# Fitting a minibinder to a heme-degrading domain

How does a small protein grip a surface that is both greasy and charged? The site here, on a heme-degrading domain-containing protein from Saccharospirillaceae, mixes leucines and aromatic rings with lysines, arginines and acids. A binder has to cover the nonpolar parts without stranding the charges away from water or a partner.

Target sequence: MNPDIVSLDTLLKQESDLQFTQFDHTTGWALGELLHQRALQKQVALVIEVFAFQQVIYRVATAGAQPEQHHWVERKRASVLRFGHSTYFLGQSHAARGKVFEEKDYIDARVYAGHGGGFPLRLRNMGVIGAVTVSGLPQEEDHQWVVDALTTLLG

Starting binder, 63 residues: MLTDEQRIALELIHFEYRMALIDPSYFPDPDAEMERLSEALGRPVETKEDTREAIAFIERLLQ

All structures and outcomes here come from computation, and none from experiment. Every edit is to the binder, and each variant is built on the best design so far and compared with it.

## The middle of helix 1

Binder Phe15 rests against target His85, Phe89 and Leu90, while Glu16 forms a salt bridge with target Arg97. Do Phe15Glu and Glu16Arg together help or harm binding?

Result: They are predicted to harm it greatly, and no reliable complex emerges. Putting an acid on a nonpolar patch and making arginine face arginine could each be costly, but the pair cannot apportion blame. The starting design stays.

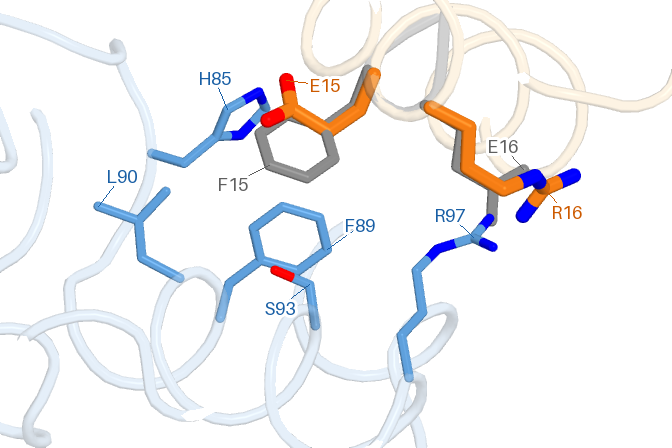
Phe15Glu and Glu16Arg, overlaid on the earlier pose near target His85, Phe89, Leu90 and Arg97, with old side chains gray, new ones orange and target residues blue. Only one of the repeated predictions is pictured each time, with dashes for its possible hydrogen bonds; the discussion ignores those that don't recur across predictions.

Binder Leu12 touches the target's Leu8, Leu12 and Phe89. How would a binder carrying Leu12Arg fare?

Result: Likely on par, so the edit is set aside. Arginine gives up Phe89 but still meets both leucines and forms a salt bridge with target Asp9. The ion pair may offset the lost packing.

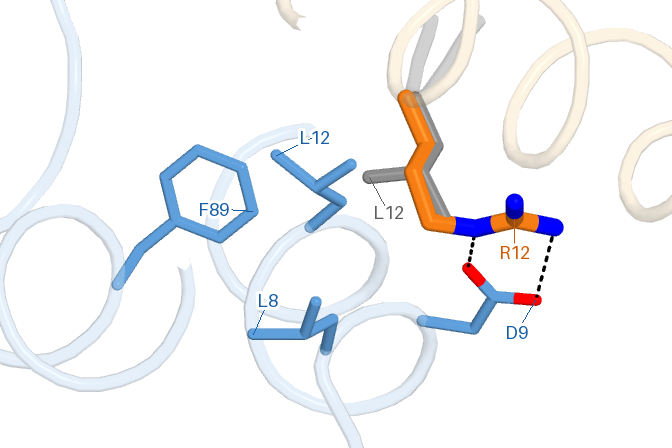
Leu12Arg beside target Leu8, Asp9, Leu12 and Phe89.

## Helix 2 and the loop

Binder Leu37, in helix 2, has no lasting contact with the target. Is Leu37Trp tolerated without loss of affinity?

Result: No, predicted affinity falls, and the binder's placement becomes uncertain. Target contacts do not explain this, though the large ring might disturb the binder's own packing. Leu37 stays.

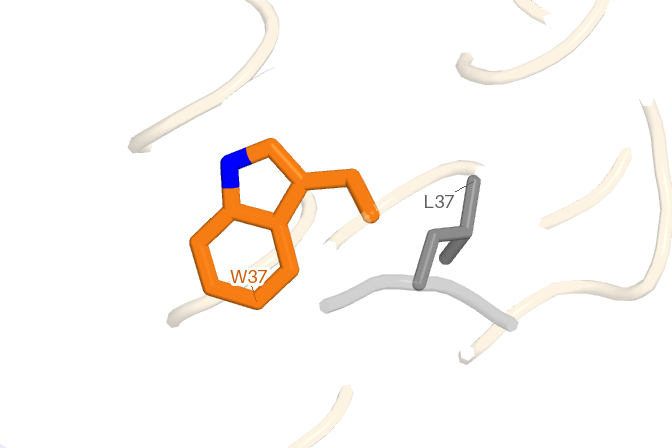
Leu37Trp overlaid on the earlier pose, with no target residue near enough to draw.

In the binder's loop, Asp23 pairs with target Lys104 and lies against target Tyr106. Will the Asp23Glu variant bind worse?

Result: Yes, it is predicted to be worse, with no dependable binding geometry. The charge is unchanged, so the extra methylene probably spoils the local fit or the loop's shape. Asp23 stays.

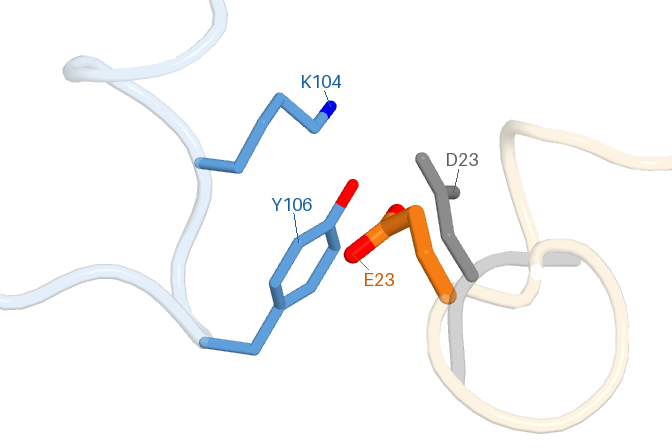
Asp23Glu near target Lys104 and Tyr106.

## Helix 1 beside the target's Leu12

Binder Glu11 only grazes the target's Leu12. What does Glu11Ile do to binding?

Result: It improves predicted binding and becomes part of the best design so far. Isoleucine settles against that leucine, and a branched hydrocarbon plausibly suits such a neighbor better than a carboxylate does. Elsewhere, binder Glu16 now leans on target Arg97, and binder Tyr26 makes a backbone hydrogen bond to the same arginine.

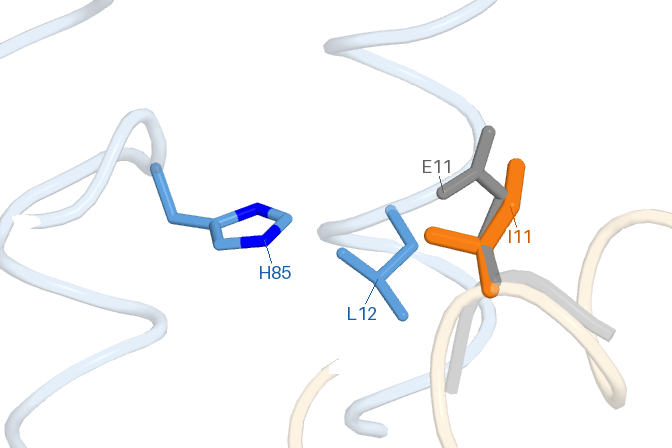
Glu11Ile near target Leu12 and His85.

With binder Ile11 now against the target's Leu12, where does an Ile11Trp variant land?

Result: Far below the best design so far in predicted binding. Despite its size, tryptophan scarcely reaches the leucine. The spot seems to reward a compact nonpolar shape rather than sheer bulk, and Ile11 stays.

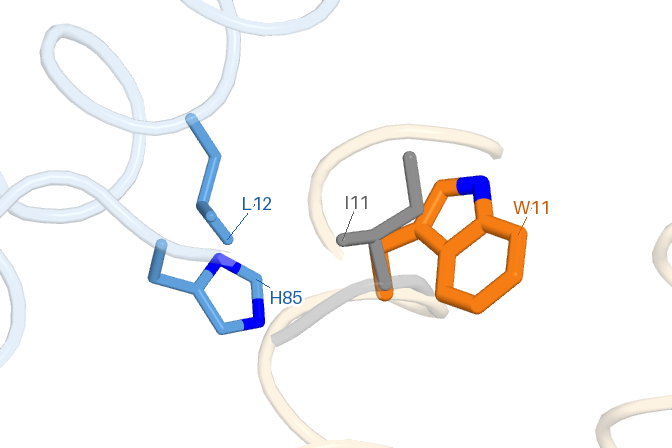
Ile11Trp near target Leu12 and His85.

Binder Leu12 still meets the target's Leu8, Leu12 and Phe89. Does Leu12Trp help or harm?

Result: It harms predicted binding and is dropped. The ring keeps both leucines but loses Phe89, and binder Glu16 eases off target Arg97. New links from binder Asp4 to target Lys13 and from binder Arg18 to the target's Phe83 backbone do not make up the difference. Arginine also lost Phe89, but tryptophan has no charge to offer target Asp9 in exchange, which may explain their different fates.

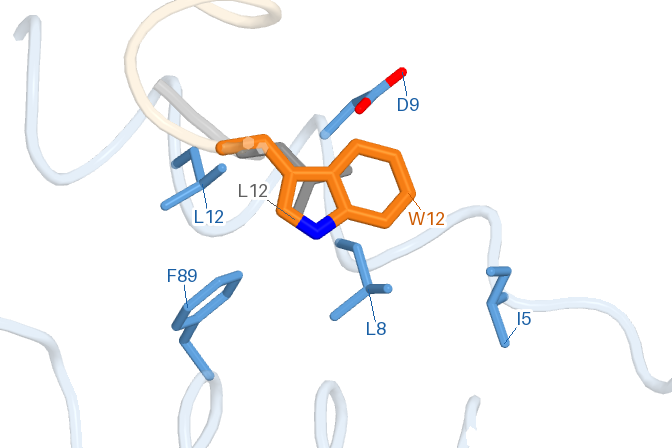
Leu12Trp among target Ile5, Leu8, Asp9, Leu12 and Phe89.

Binder Ile8 nestles against target Asp9, Leu12 and Lys13, while Arg36 in helix 2 sits near the similarly charged target Arg97. How would a binder with Ile8Leu and Arg36Lys fare?

Result: Likely far worse, and neither edit is kept. Leu8 of the binder loses touch with target Asp9, and Lys36 still places a positive charge near Arg97. This variant cannot separate the two effects.

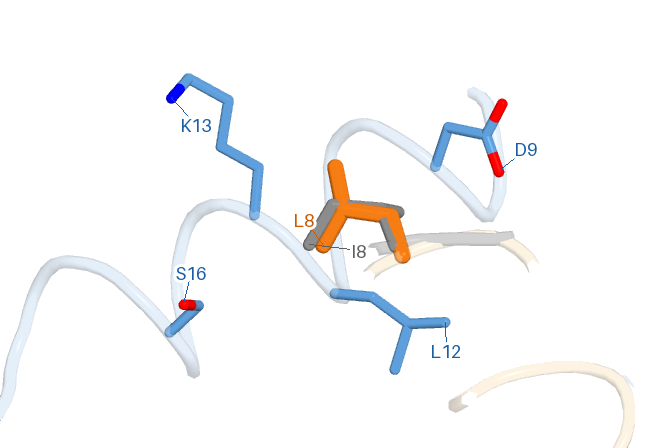
The Ile8Leu edit of this pair, with target Asp9, Leu12, Lys13 and Ser16.

Is Ile8Leu tolerated alone, at that same spot against target Asp9, Leu12 and Lys13?

Result: No, predicted affinity drops, so Ile8 stays. Again the Asp9 contact disappears while the others remain. Leucine branches one carbon farther from the backbone than isoleucine and apparently fills this space less well. The pair's larger loss suggests that Arg36Lys adds a cost, though the contacts do not show why.

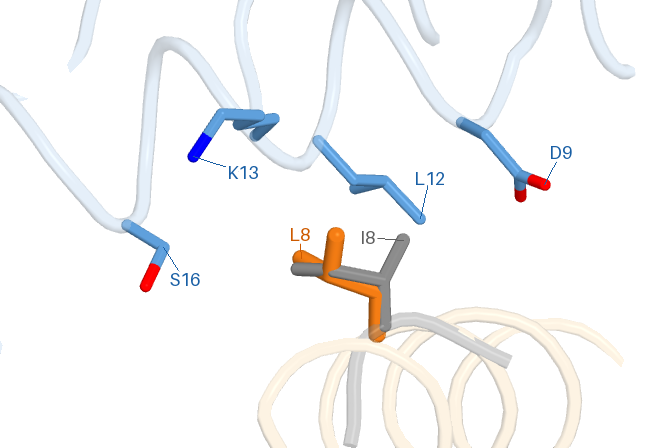
Ile8Leu alone, with target Asp9, Leu12, Lys13 and Ser16.

## Around the target's Tyr106

Binder Met19 lies against the rings of target Phe83 and Tyr106. Will the Met19Ile variant bind worse?

Result: No, it is predicted to bind about equally, and Met19 is retained. Isoleucine reaches both rings, so another medium-sized nonpolar residue seems to serve. Binder Arg18 loses its hydrogen bond to target His85, and binder Glu16 its packing with target Arg97, at no clear net cost.

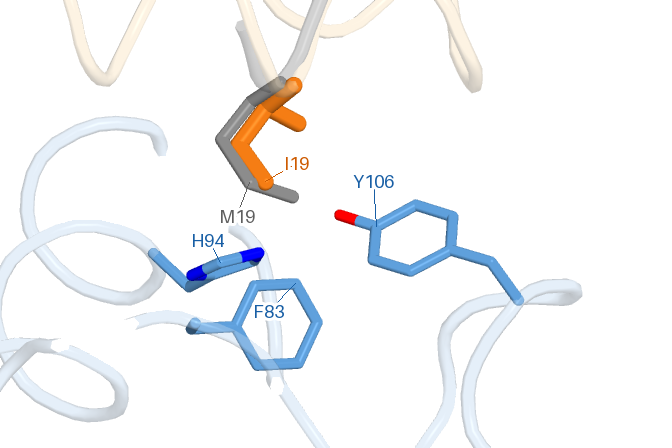
Met19Ile near target Phe83, His94 and Tyr106.

Binder Ile22 shares target Tyr106 with Met19, which also touches target Phe83. What do Met19Trp and Ile22Met together do to binding?

Result: They severely impair predicted binding, leaving the docking unresolved, and both are discarded. Tryptophan may crowd the target's rings, or methionine may fit less snugly than Ile22. Neither edit is isolated here.

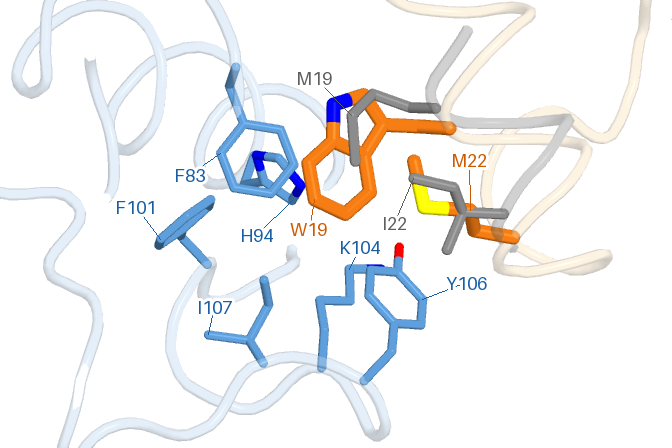
Met19Trp and Ile22Met among target Phe83, His94, Phe101, Lys104 and Tyr106.

Binder Tyr26, in the loop, contacts target His94 and Arg97, with a backbone hydrogen bond to the latter. Where does Tyr26Glu land?

Result: On par in predicted binding, so Tyr26 remains. Glutamate leaves those partners and forms a salt bridge with target Lys104, while binder Glu16 loses its packing with Arg97. This basic stretch of the target appears to accept an ion pair in place of an aromatic contact.

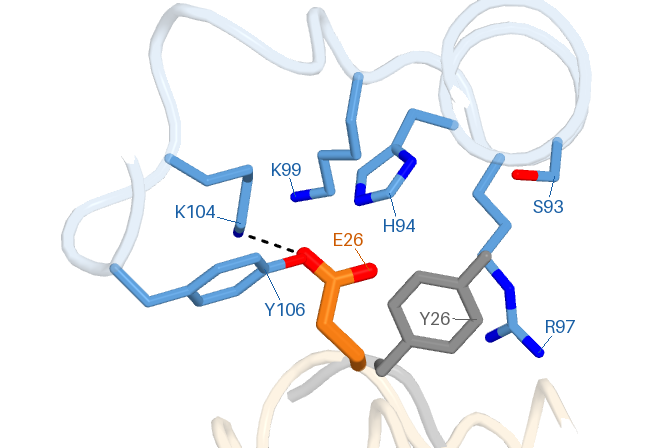
Tyr26Glu near target His94, Arg97, Lys99, Lys104 and Tyr106.

## Along helix 1 and into the loop

Binder Ile8 sits against target Asp9, Leu12 and Lys13, and Phe15 covers target His85, Phe89 and Leu90. Do Ile8Arg and Phe15Asn together help or harm?

Result: They are predicted to do great harm, and no trustworthy arrangement is found. Both swap a nonpolar contact for a polar group, probably weakening the helix's hold, but their shares are unknown. Neither is kept.

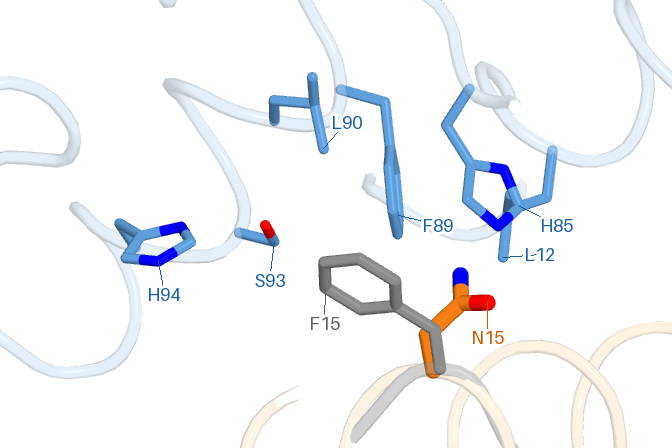
The Phe15Asn edit, overlaid on the earlier pose near target His85, Phe89 and Leu90.

Binder Leu12 touches the target's Leu8, Leu12 and Phe89, whereas Pro24 in the loop has no regular target partner. How would a binder with Leu12Arg and Pro24Arg fare?

Result: Likely better, and both edits join the best design so far. Arg12 pairs with target Asp9 and stays against the target's Leu12, while Arg24 finds no steady partner. Binder Arg18 gains a hydrogen bond to the target's Phe83 backbone, and binder Asp23 gains one to target Tyr106. In exchange, target Arg97 loses its packing with binder Glu16 and its salt bridge with binder Glu33, and binder Tyr26 leaves target His94.

Removing the proline may let the loop resettle. However, Leu12Arg was neutral in a design lacking Ile11, and Pro24Arg is untested alone, so the credit belongs to the pair.

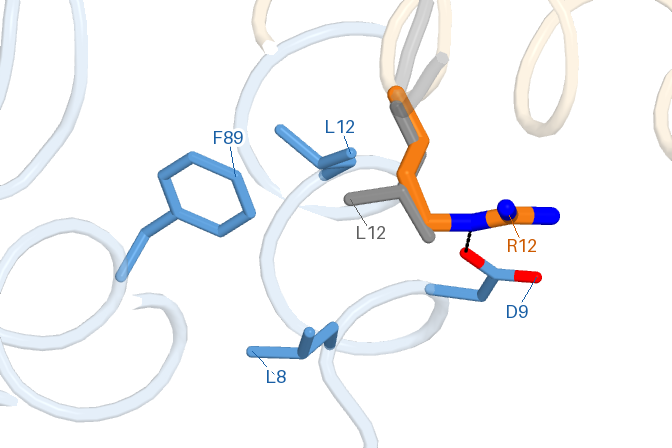
The Leu12Arg edit of this pair, beside target Leu8, Asp9, Leu12 and Phe89.

Binder Asp23 now has a salt bridge to target Lys104 and both touches and hydrogen-bonds to target Tyr106. Is Asp23Val tolerated?

Result: No, predicted affinity falls sharply, and the model offers no convincing complex. Valine can form neither polar link. Since glutamate also lost ground, aspartate's short, polar shape probably matters beyond its charge. Asp23 stays.

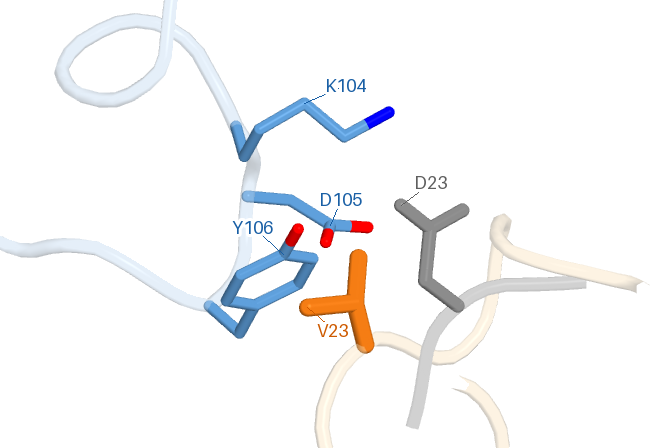
Asp23Val overlaid on the earlier pose near target Lys104, Asp105 and Tyr106.

Binder Arg7 brushes target Ser16, and Asp23 still engages target Lys104 and Tyr106. Will a variant with Arg7Ile and Asp23Phe bind worse?

Result: Yes, far worse by prediction, with its position on the target in doubt. Earlier replacements of Asp23 make the phenylalanine a natural suspect, but Arg7Ile could contribute. Both are rejected.

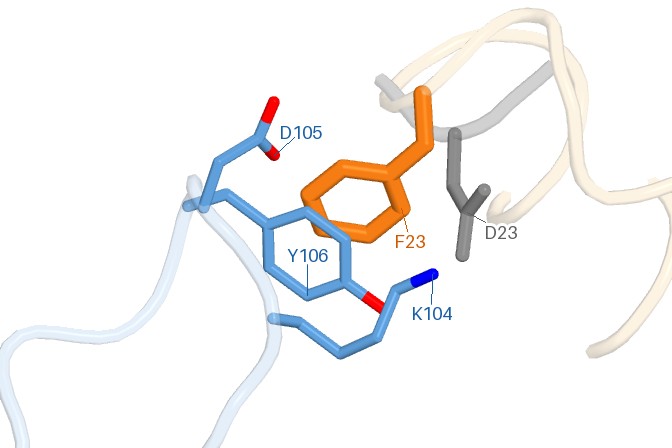
The Asp23Phe edit, overlaid on the earlier pose near target Lys104, Asp105 and Tyr106.

Binder Pro28, farther along the loop, makes no consistent contact with the target. What does Pro28Asp do to binding?

Result: It improves predicted binding and is carried forward. Asp28 only skims target Arg97 and Lys99. Binder Ser25 gains a backbone hydrogen bond to Lys99, and binder Arg18 now rests on target Phe83 and bonds to the target's Arg82 backbone. Binder Asp23 loses its salt bridge and hydrogen bond, so those links are evidently not essential in this design. The gain may come from an acid near basic residues, from a rearranged loop, or from both.

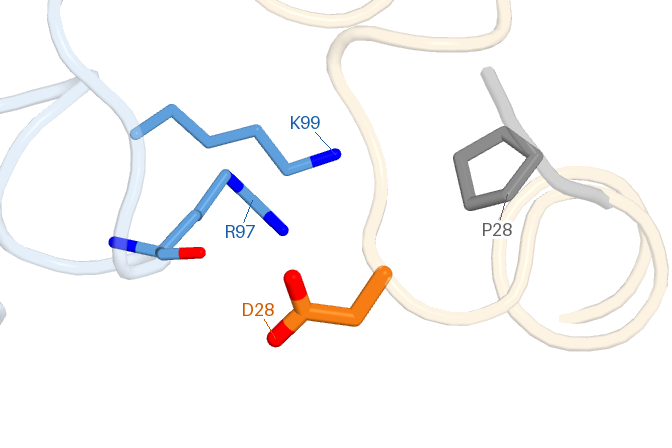
Pro28Asp near target Arg97 and Lys99, with the old binder overlaid on the new pose.

## The assembled interface

The overall best design carries Glu11Ile, Leu12Arg, Pro24Arg and Pro28Asp. It is predicted to bind far better than the starting design, and its interface is modelled with confidence.

Final sequence: MLTDEQRIALIRIHFEYRMALIDRSYFDDPDAEMERLSEALGRPVETKEDTREAIAFIERLLQ

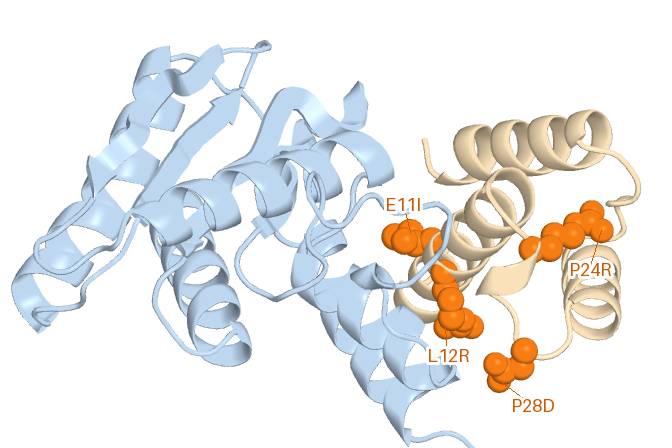
The final complex, with the target pale blue, the binder pale orange and side chains that differ from the start as orange spheres.

What does this target want from a binder? The predictions favor a well-fitted nonpolar face on helix 1. That means isoleucines at binder positions 8 and 11 against the target's Leu12, and Phe15 over target His85, Phe89 and Leu90. Beside target Phe83 and Tyr106, methionine or isoleucine serves at position 19, together with Ile22. The case for Phe15 and Ile22 rests on their contacts and on paired edits only.

Around that face, the favored design matches charges: binder Asp4 with target Lys13, Arg12 with target Asp9, and Glu16 with target Arg97. Binder Arg18 bonds to the target's backbone. In the loop, the predictions favor keeping Asp23 against target Tyr106 and placing Asp28 near target Arg97 and Lys99. Arg24 is supported only alongside Arg12, and position 26 accepts tyrosine or glutamate.

The predictions argue against tryptophan at binder positions 11, 12 and 37, and against combinations that strip away Phe15 or crowd position 19. They also warn that similar residues are not always interchangeable: both Ile8Leu and Asp23Glu keep the chemistry, change the shape and lower predicted binding.